Mutating a nanobody against a Marinoscillum J domain-containing protein

A helical phenylalanine, flanked by small hydrophobic residues and a rim of lysines and arginines, marked this site on a J domain-containing protein from Marinoscillum. The binder was a nanobody, numbered here sequentially along its chain. All structures and binding effects came from computation, not experiment.

Target: MNLRAYLIGKKIDPDRLKSNESDLYKSFNIIFSQMHPDSFTAQKLFLINKLRRKYRLEKEPEENAVKQVKKVKPKIVPRLK

Starting binder: QVQLQESGGGLVQAGGSLRLSCAASGGTSKVLVMAWFRQAPGKAREFAAGINVINGATDYEDSVKGRFTISRDNAKNTMYLQMNSLKPEDTAVYYCAALEPRDDADPQEAEDYAYWGKGTQVTVSS

A model of the two together, with the target as the first chain:
């Protein structure tokens, strides 16, 4: 799983994060490649939550995402931005 | 099951200090975050401070930054909240809480925490 797919799964808009936090995004790419995604989440939980609040994914991109362990939940993000 | 016990609450004058303690026992190996929430009279329970038990990273609600310090003694499974420069608006019941790892966990959302203490009253007199 790559960083982009990880961020989408955490309801974080990867394009907004990359555009507004480019140095952080580069750092995340390096660190994410060095550990399991669950370890990345556990170690950076407060930061991930802050980024989710700031750059919330309003609509999941229409991609063939890898099969998720859980069923896709109903969207809690309102339609329209 | 994780059991949490707060202590250290009390009455203090504005500008004063208190130190809260939260002792954790039971199945604590699954705890990812320990946090303090507070509930003022007539208000919702709100996040005040949290600590990641894996790496010691901390987070604070904006109104307490610079005044409150969260820490943890790993050997004792005890979390502390040092509260300095206390203000009357800090008056609340303070709750210790513990968060398990899960997808979409929000460490600032009280509803996401699985384990809670009974709370300890902090009263700051003007």
């Amino acid at each position: 799983m790559n960083l982009r797919a990880y961020l989408i799964g955490k309801k974080i808009d990867p394009d907004r994060l990359k555009s507004n936090e480019s140095d952080l995004y580069k750092s995340f790419n390096i660190i994410f490649s060095q550990m399991h995604p669950d370890s990345f989440t556990a170690q950076k939980l407060f930061l991930i939550n802050k980024l989710r609040r700031k750059y919330r994914l309003e609509k999941e991109p229409e991609e063939n995402a890898v099969k998720q362990v859980k069923k896709v939940k109903p969207k809690i993000v309102p339609r329209l931005k | 099951q994780v059991q949490l016990q707060e202590s250290g609450g009390g009455l203090v004058q504005a500008g004063g200090s208190l130190r809260l303690s939260c002792a954790a026992s039971g199945g604590t190996s699954k705890v990812l975050v320990m946090a303090w929430f507070r509930q003022a009279p007539g208000k919702a329970r709100e996040f005040a401070a949290g600590i990641n038990v894996i790496n010691g990273a901390t987070d604070y609600e904006d109104s307490v930054k610079g005044r409150f310090t969260i820490s943890r003694d790993n050997a004792k499974n005890t979390m502390y909240l040092q509260m300095n420069s206390l203000k009357p608006e800090d008056t609340a019941v303070y709750y210790c809480a513990a968060l398990e790892p899960r997808d979409d966990a929000d460490p600032q959302e009280a509803e996401d925490y699985a384990y809670w203490g009974k709370g300890t009253q902090v009263t700051v007199s003007s």

That phenylalanine, target F46, initially lay against binder V33 in CDR1, D59 in CDR2 and P107 in CDR3. Each variant was built on and compared with the reference, the best design so far.

1. The mutations were I to L at position 51, D to P at 103 and D to G at 104. Binder I51 had grazed target F46, while in CDR3 D103 formed a salt bridge with target K10 and D104 lay loosely nearby. Together they yielded a looser predicted binder. No reliable pose emerged, but removing two acids beside a lysine was a plausible cost.

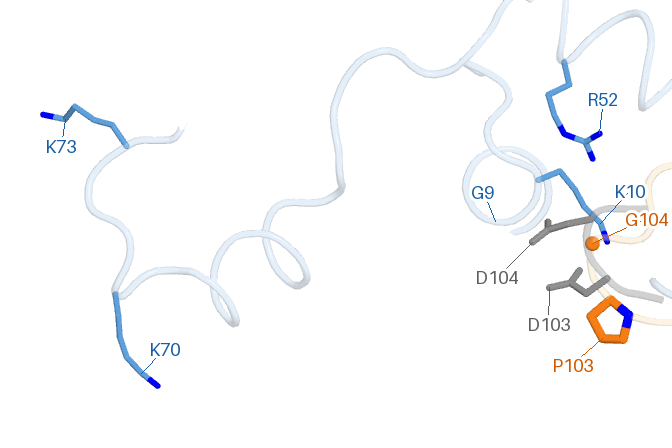
D to P at 103 and D to G at 104 near target K10 and R52, with old side chains gray, new ones orange and target residues blue. Dashes in these pictures mark polar contacts in a single prediction; some don't hold up in repeat predictions, and the text doesn't count them.

2. Next came L to V at position 32, D to E at 104 and Q to N at 108. Binder L32 had rested on target A42 and L45, D104 skirted K10, and Q108 brushed N49 and R53. The predicted interaction became weaker. The pose was uncertain, though the shorter valine may have covered the hydrophobic patch less well.

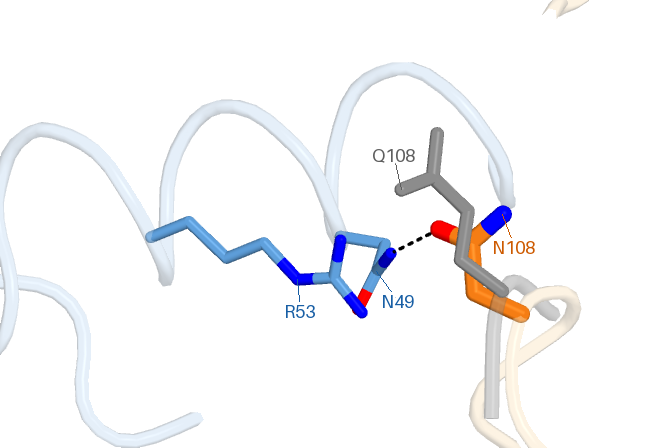
Q to N at 108 near target N49 and R53.

3. This variant carried D to L at both positions 103 and 106. Binder D103 had paired with target K10, while D106 hydrogen-bonded to N49 and paired with R53. Predicted affinity fell sharply. The complex could not be placed reliably, but leucine can make none of those polar bonds.

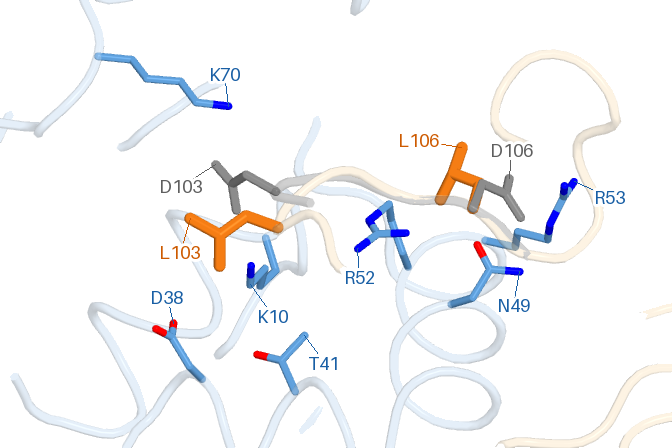
D to L at 103 and 106, overlaid on the earlier pose, near target K10, N49 and R53.

4. T to D at position 58, a residue at the edge of target F46, accompanied D to Q at 103 and D to T at 106, the partners of K10 and R53. The result was a much looser predicted binder, with no dependable pose. Polar replacements apparently could not stand in for the charged pair.

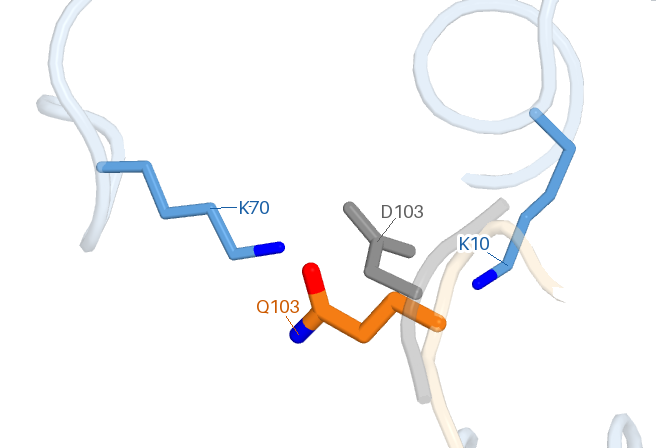
D to Q at 103, overlaid on the earlier pose, near target K10 and K70.

5. The mutations were I to F at position 51, D to S at 59 and D to Y at 106. Binder I51 had grazed target F46, D59 pressed against it, and D106 engaged N49 and R53. The modelled interaction became far weaker, and the pose was unresolved. Suspicion fell on losing D106, the change shared with the previous two variants.

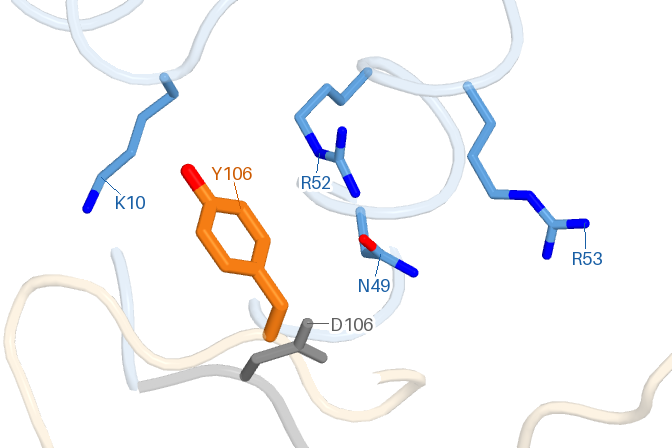
D to Y at 106 near target N49, R52 and R53.

6. This variant combined A to D at position 57, A to P at 105 and E to S at 111. Binder A57 had skimmed target F46, A105 skimmed L45 and R52, and E111 had no stable partner. Predicted affinity rose, and this became the reference. P105 settled on L45, with a backbone hydrogen bond to N49, while D57 stayed peripheral and S111 stayed clear. Binder D104 took over the K10 salt bridge from D103, and D106 lost its bond to N49. Proline may have stiffened the loop while adding hydrophobic contact, though its effect was not isolated.

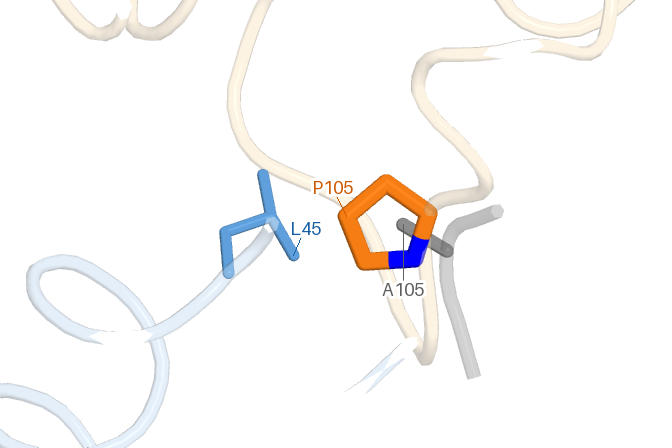
A to P at 105 beside target L45.

7. N to M at position 52 came with D to Q at 103 and P to L at 107. Binder N52 had bonded to the target A42 backbone and touched F46, D103 was now unpaired, and P107 lay across L45, F46 and N49. These yielded a much looser predicted binder. No trustworthy pose resulted, but leucine may have been too bulky for the snug site at 107.

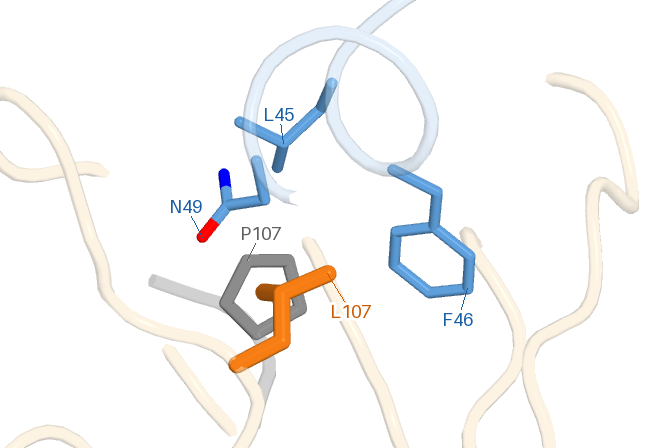
P to L at 107 near target L45, F46 and N49.

8. Within CDR3, the mutations were D to E at position 104, P to L at 105 and D to E at 106. The binder's aspartates had paired with target K10 and R53, and the proline engaged L45 and N49. The predicted interaction became weaker. L105 still touched L45, but the backbone bond and both salt bridges vanished. Keeping the charge seemed insufficient when side-chain length and loop shape changed.

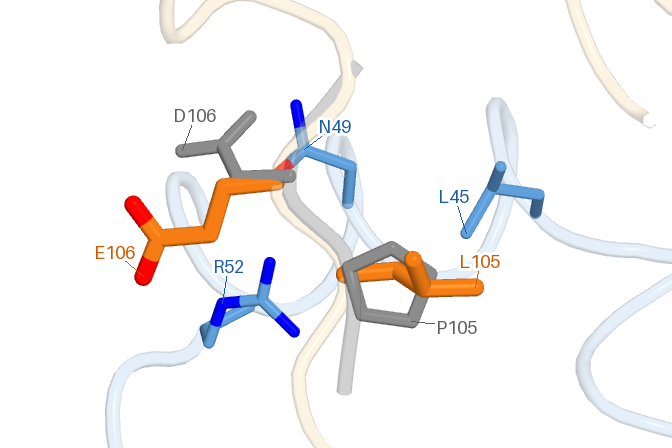
P to L at 105 and D to E at 106, with the old binder overlaid, near target L45, N49 and R52.

9. This variant carried G to Q at position 50, I to F at 51 and L to I at 99. Binder G50 and I51 had bordered target F46, and L99 bordered L45. Predicted affinity dropped. Q50 reached F46, F51 remained marginal, and I99 drew away from the target. These contacts offered no clear explanation.

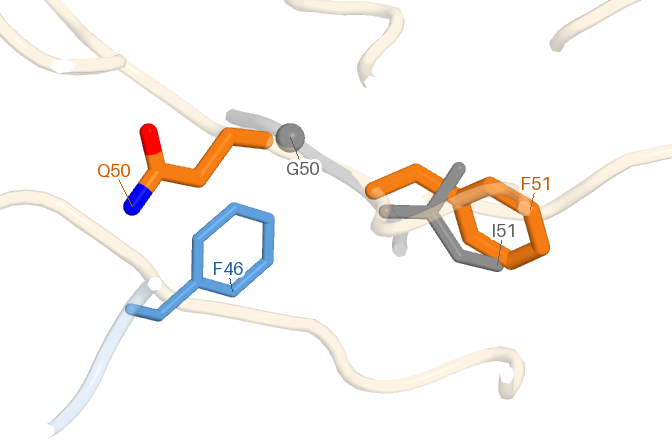
G to Q at 50 and I to F at 51 near target F46.

10. Next came N to G at position 52, D to Q at 57 and P to V at 105. Binder N52 had engaged target A42 and F46, D57 brushed Q43 and F46, and P105 engaged L45 and N49. The outcome was a far looser predicted binder, without a reliable pose. Losing both a side chain and a proline may have left the loops too flexible.

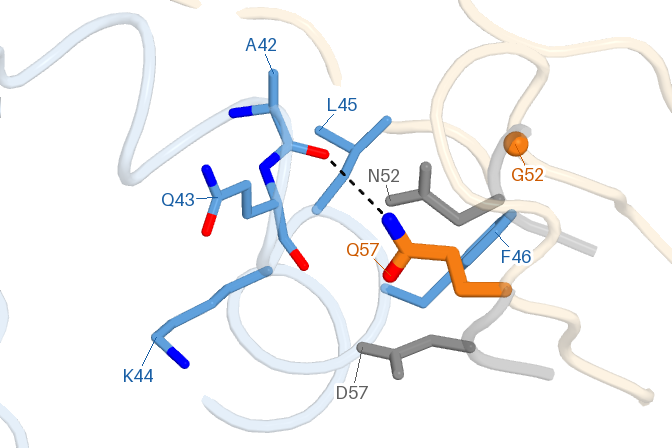
D to Q at 57 and N to G at 52 near target A42, Q43 and F46.

11. The mutations were N to L at position 52, D to A at 57 and P to R at 101. Binder N52 had bonded to target A42, D57 was peripheral, and P101 had no lasting contact. The predicted interaction was neither stronger nor weaker. L52 lay against L45 and F46, A57 grazed F46, and R101 found no partner. Binder I54 gained Q43 while L32 lost A42. Hydrophobic contact seemingly offset the missing hydrogen bond.

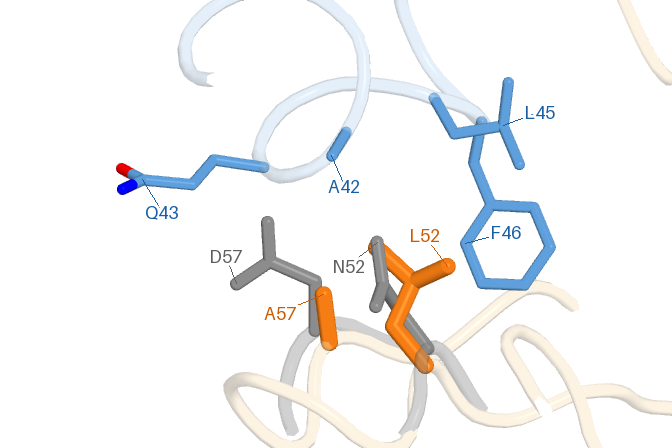
N to L at 52 and D to A at 57 near target A42, L45 and F46.

12. This variant paired I to R at position 54 with L to T at 99. Binder I54 had covered target A42, and L99 skimmed L45. Predicted affinity went down. R54 only brushed A42, T99 made no stable contact, and binder N52 slipped off F46. Polar side chains probably suited this nonpolar patch poorly.

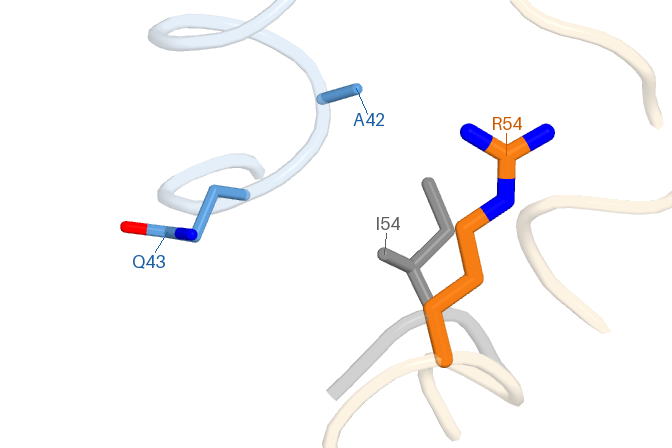
I to R at 54 near target A42 and Q43.

13. I to V at position 54 came with D to S at 59 and P to S at 107. Binder I54 had rested on target A42, D59 on F46, and P107 on L45, F46 and N49. The predicted binder was equivalent to the reference. V54 loosened its contact, but both serines touched F46, and S107 hydrogen-bonded to N49. Those bonds may have compensated for the lost packing.

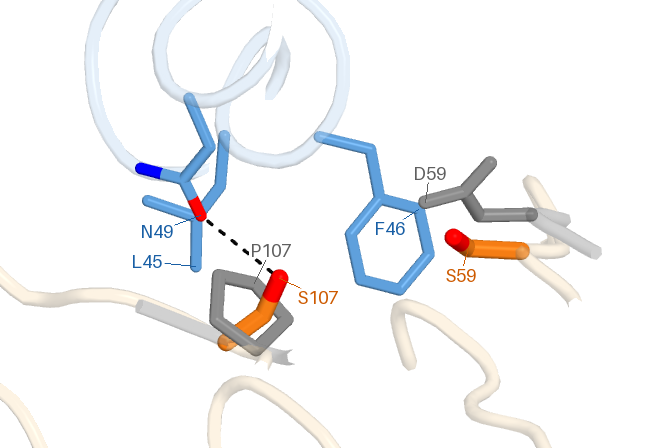
P to S at 107 and D to S at 59 near target L45, F46 and N49.

14. The mutations were N to R at position 55, L to F at 99 and D to S at 106. Binder N55 had bonded to the target Q43 backbone, L99 bordered L45, and D106 paired with R53. The modelled interaction became much weaker, with no credible pose. Removing an acid and adding an arginine likely worked against this basic surface.

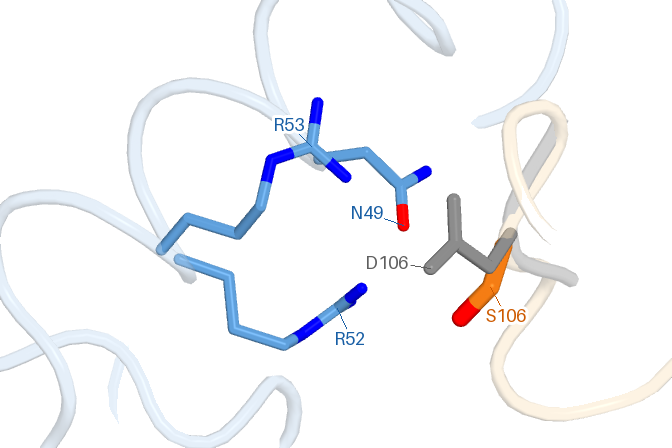
D to S at 106, overlaid on the earlier pose, near target N49, R52 and R53.

15. This variant combined G to M at position 50, D to G at 57 and D to E at 59. Binder G50 and D57 had grazed target F46, and D59 lay against it. Predicted affinity declined. M50 and E59 both met F46, G57 stayed marginal, and E59 formed a salt bridge with K50. The bond to N49 passed from binder P105 to D106. Despite the added contacts, a side chain at 50 may have crowded the site, here as in variant 9.

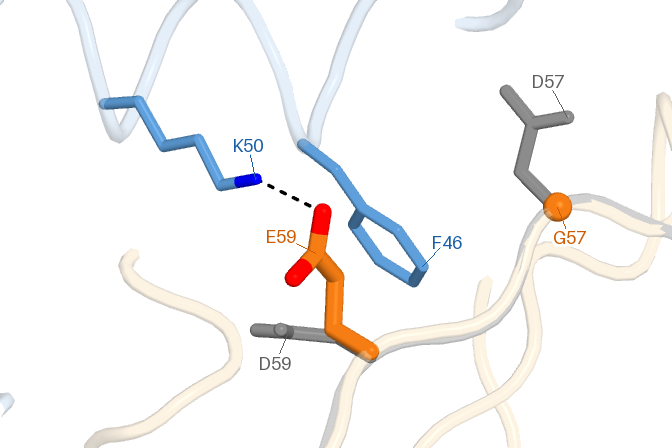
D to E at 59 and D to G at 57, with the old binder overlaid, near target F46 and K50.

16. Next came V to F at position 33, P to R at 101 and P to H at 107. Binder V33 and P107 had both pressed on target F46, while P101 was uninvolved. These yielded a much looser predicted binder. The pose was uncertain, but two larger rings may have left F46 too little room.

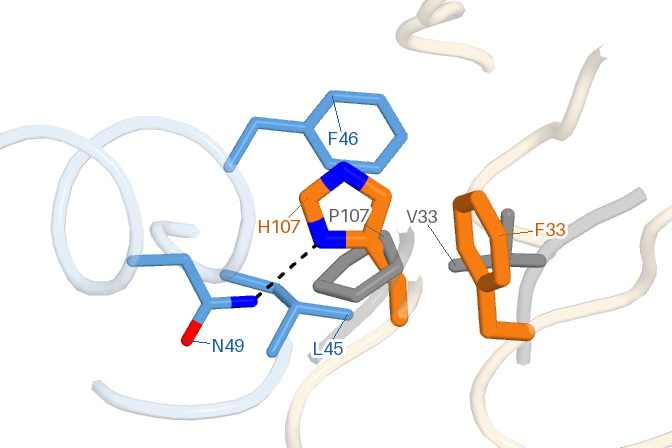
P to H at 107 and V to F at 33 near target L45, F46 and N49.

17. The mutations were N to L at position 52, D to A at 57 and Q to F at 108. Binder N52 had engaged target A42 and F46, D57 brushed Q43 and F46, and Q108 just reached R53. The predicted interaction became far stronger, making this the reference. In a shifted pose, F108 spread across F46, N49, K50 and R53, L52 met L45 and F46, and A57 stayed marginal. Binder framework residue F47 reached F46 and D106 pressed on N49, while L32 left A42 and L45. Variant 11 shared the first two mutations without a gain, pointing to F108, although its own R101 clouded the comparison. The ring probably buried the hydrocarbon stems of the basic residues.

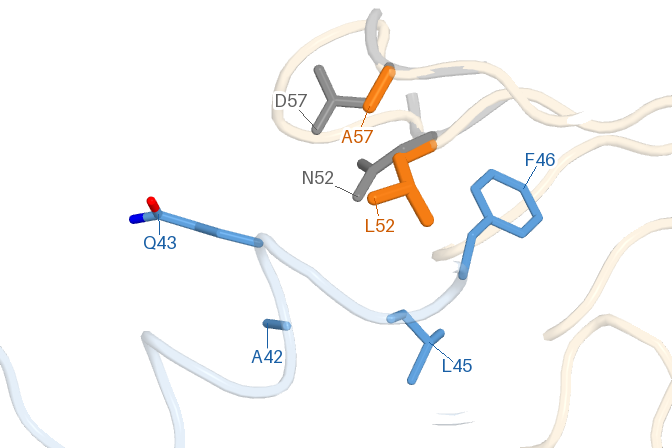
N to L at 52 and D to A at 57, with the old binder overlaid, near target A42, L45 and F46.

18. This variant paired D to V at position 104 with F to L at 108. Binder D104 had formed a salt bridge with target K10, and F108 spanned F46, N49, K50 and R53. Predicted affinity rose, giving a new reference. The pose shifted again, with V104 against K10, K11 and R52, and L108 against R53 alone. Binder L32 regained A42 and L45, D103 made a backbone bond to K10, and K65 moved away from the like-charged K50. Binder F47 left F46, and L52 left L45. The reseating may have outweighed these losses, but neither mutation could be credited alone.

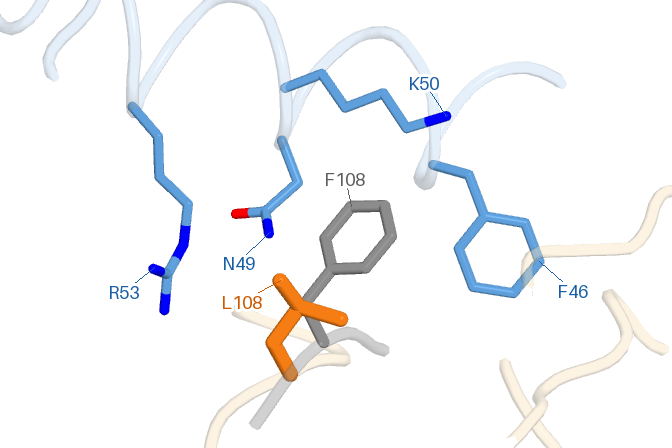
F to L at 108 near target F46, N49, K50 and R53.

Variant 18 was the best overall, with a confidently modelled interface and far stronger predicted binding than the start. It retained L52, V104, P105, L108 and S111, while position 57 had returned to alanine.

Final binder: QVQLQESGGGLVQAGGSLRLSCAASGGTSKVLVMAWFRQAPGKAREFAAGILVINGATDYEDSVKGRFTISRDNAKNTMYLQMNSLKPEDTAVYYCAALEPRDVPDPLEASDYAYWGKGTQVTVSS

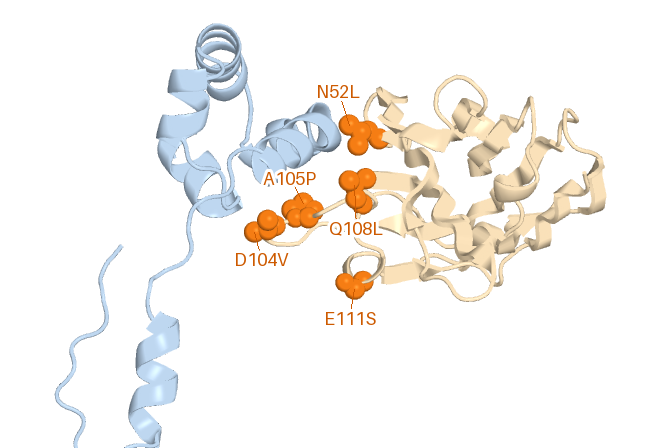
The final complex, with the target pale blue, the binder pale orange and side chains differing from the start as orange spheres.

The predictions favored a close-fitting, mostly hydrophobic cover over target A42, L45 and F46, supplied by binder L32, V33, L52, I54, P105 and P107. Polar anchors surrounded it: binder N55 bonded to the Q43 backbone, D59 paired with K50, and D106 engaged N49, R52 and R53. Every variant replacing D106 fared worse, even with glutamate, though each carried other mutations. The basic rim also accepted hydrophobic side chains at binder positions 104 and 108. Position 107 suited a small residue, proline or serine. The predictions argued against extra bulk at 33, 50 or 107, arginine at 54 or 55, and giving up the proline at 105 or the aspartate at 106.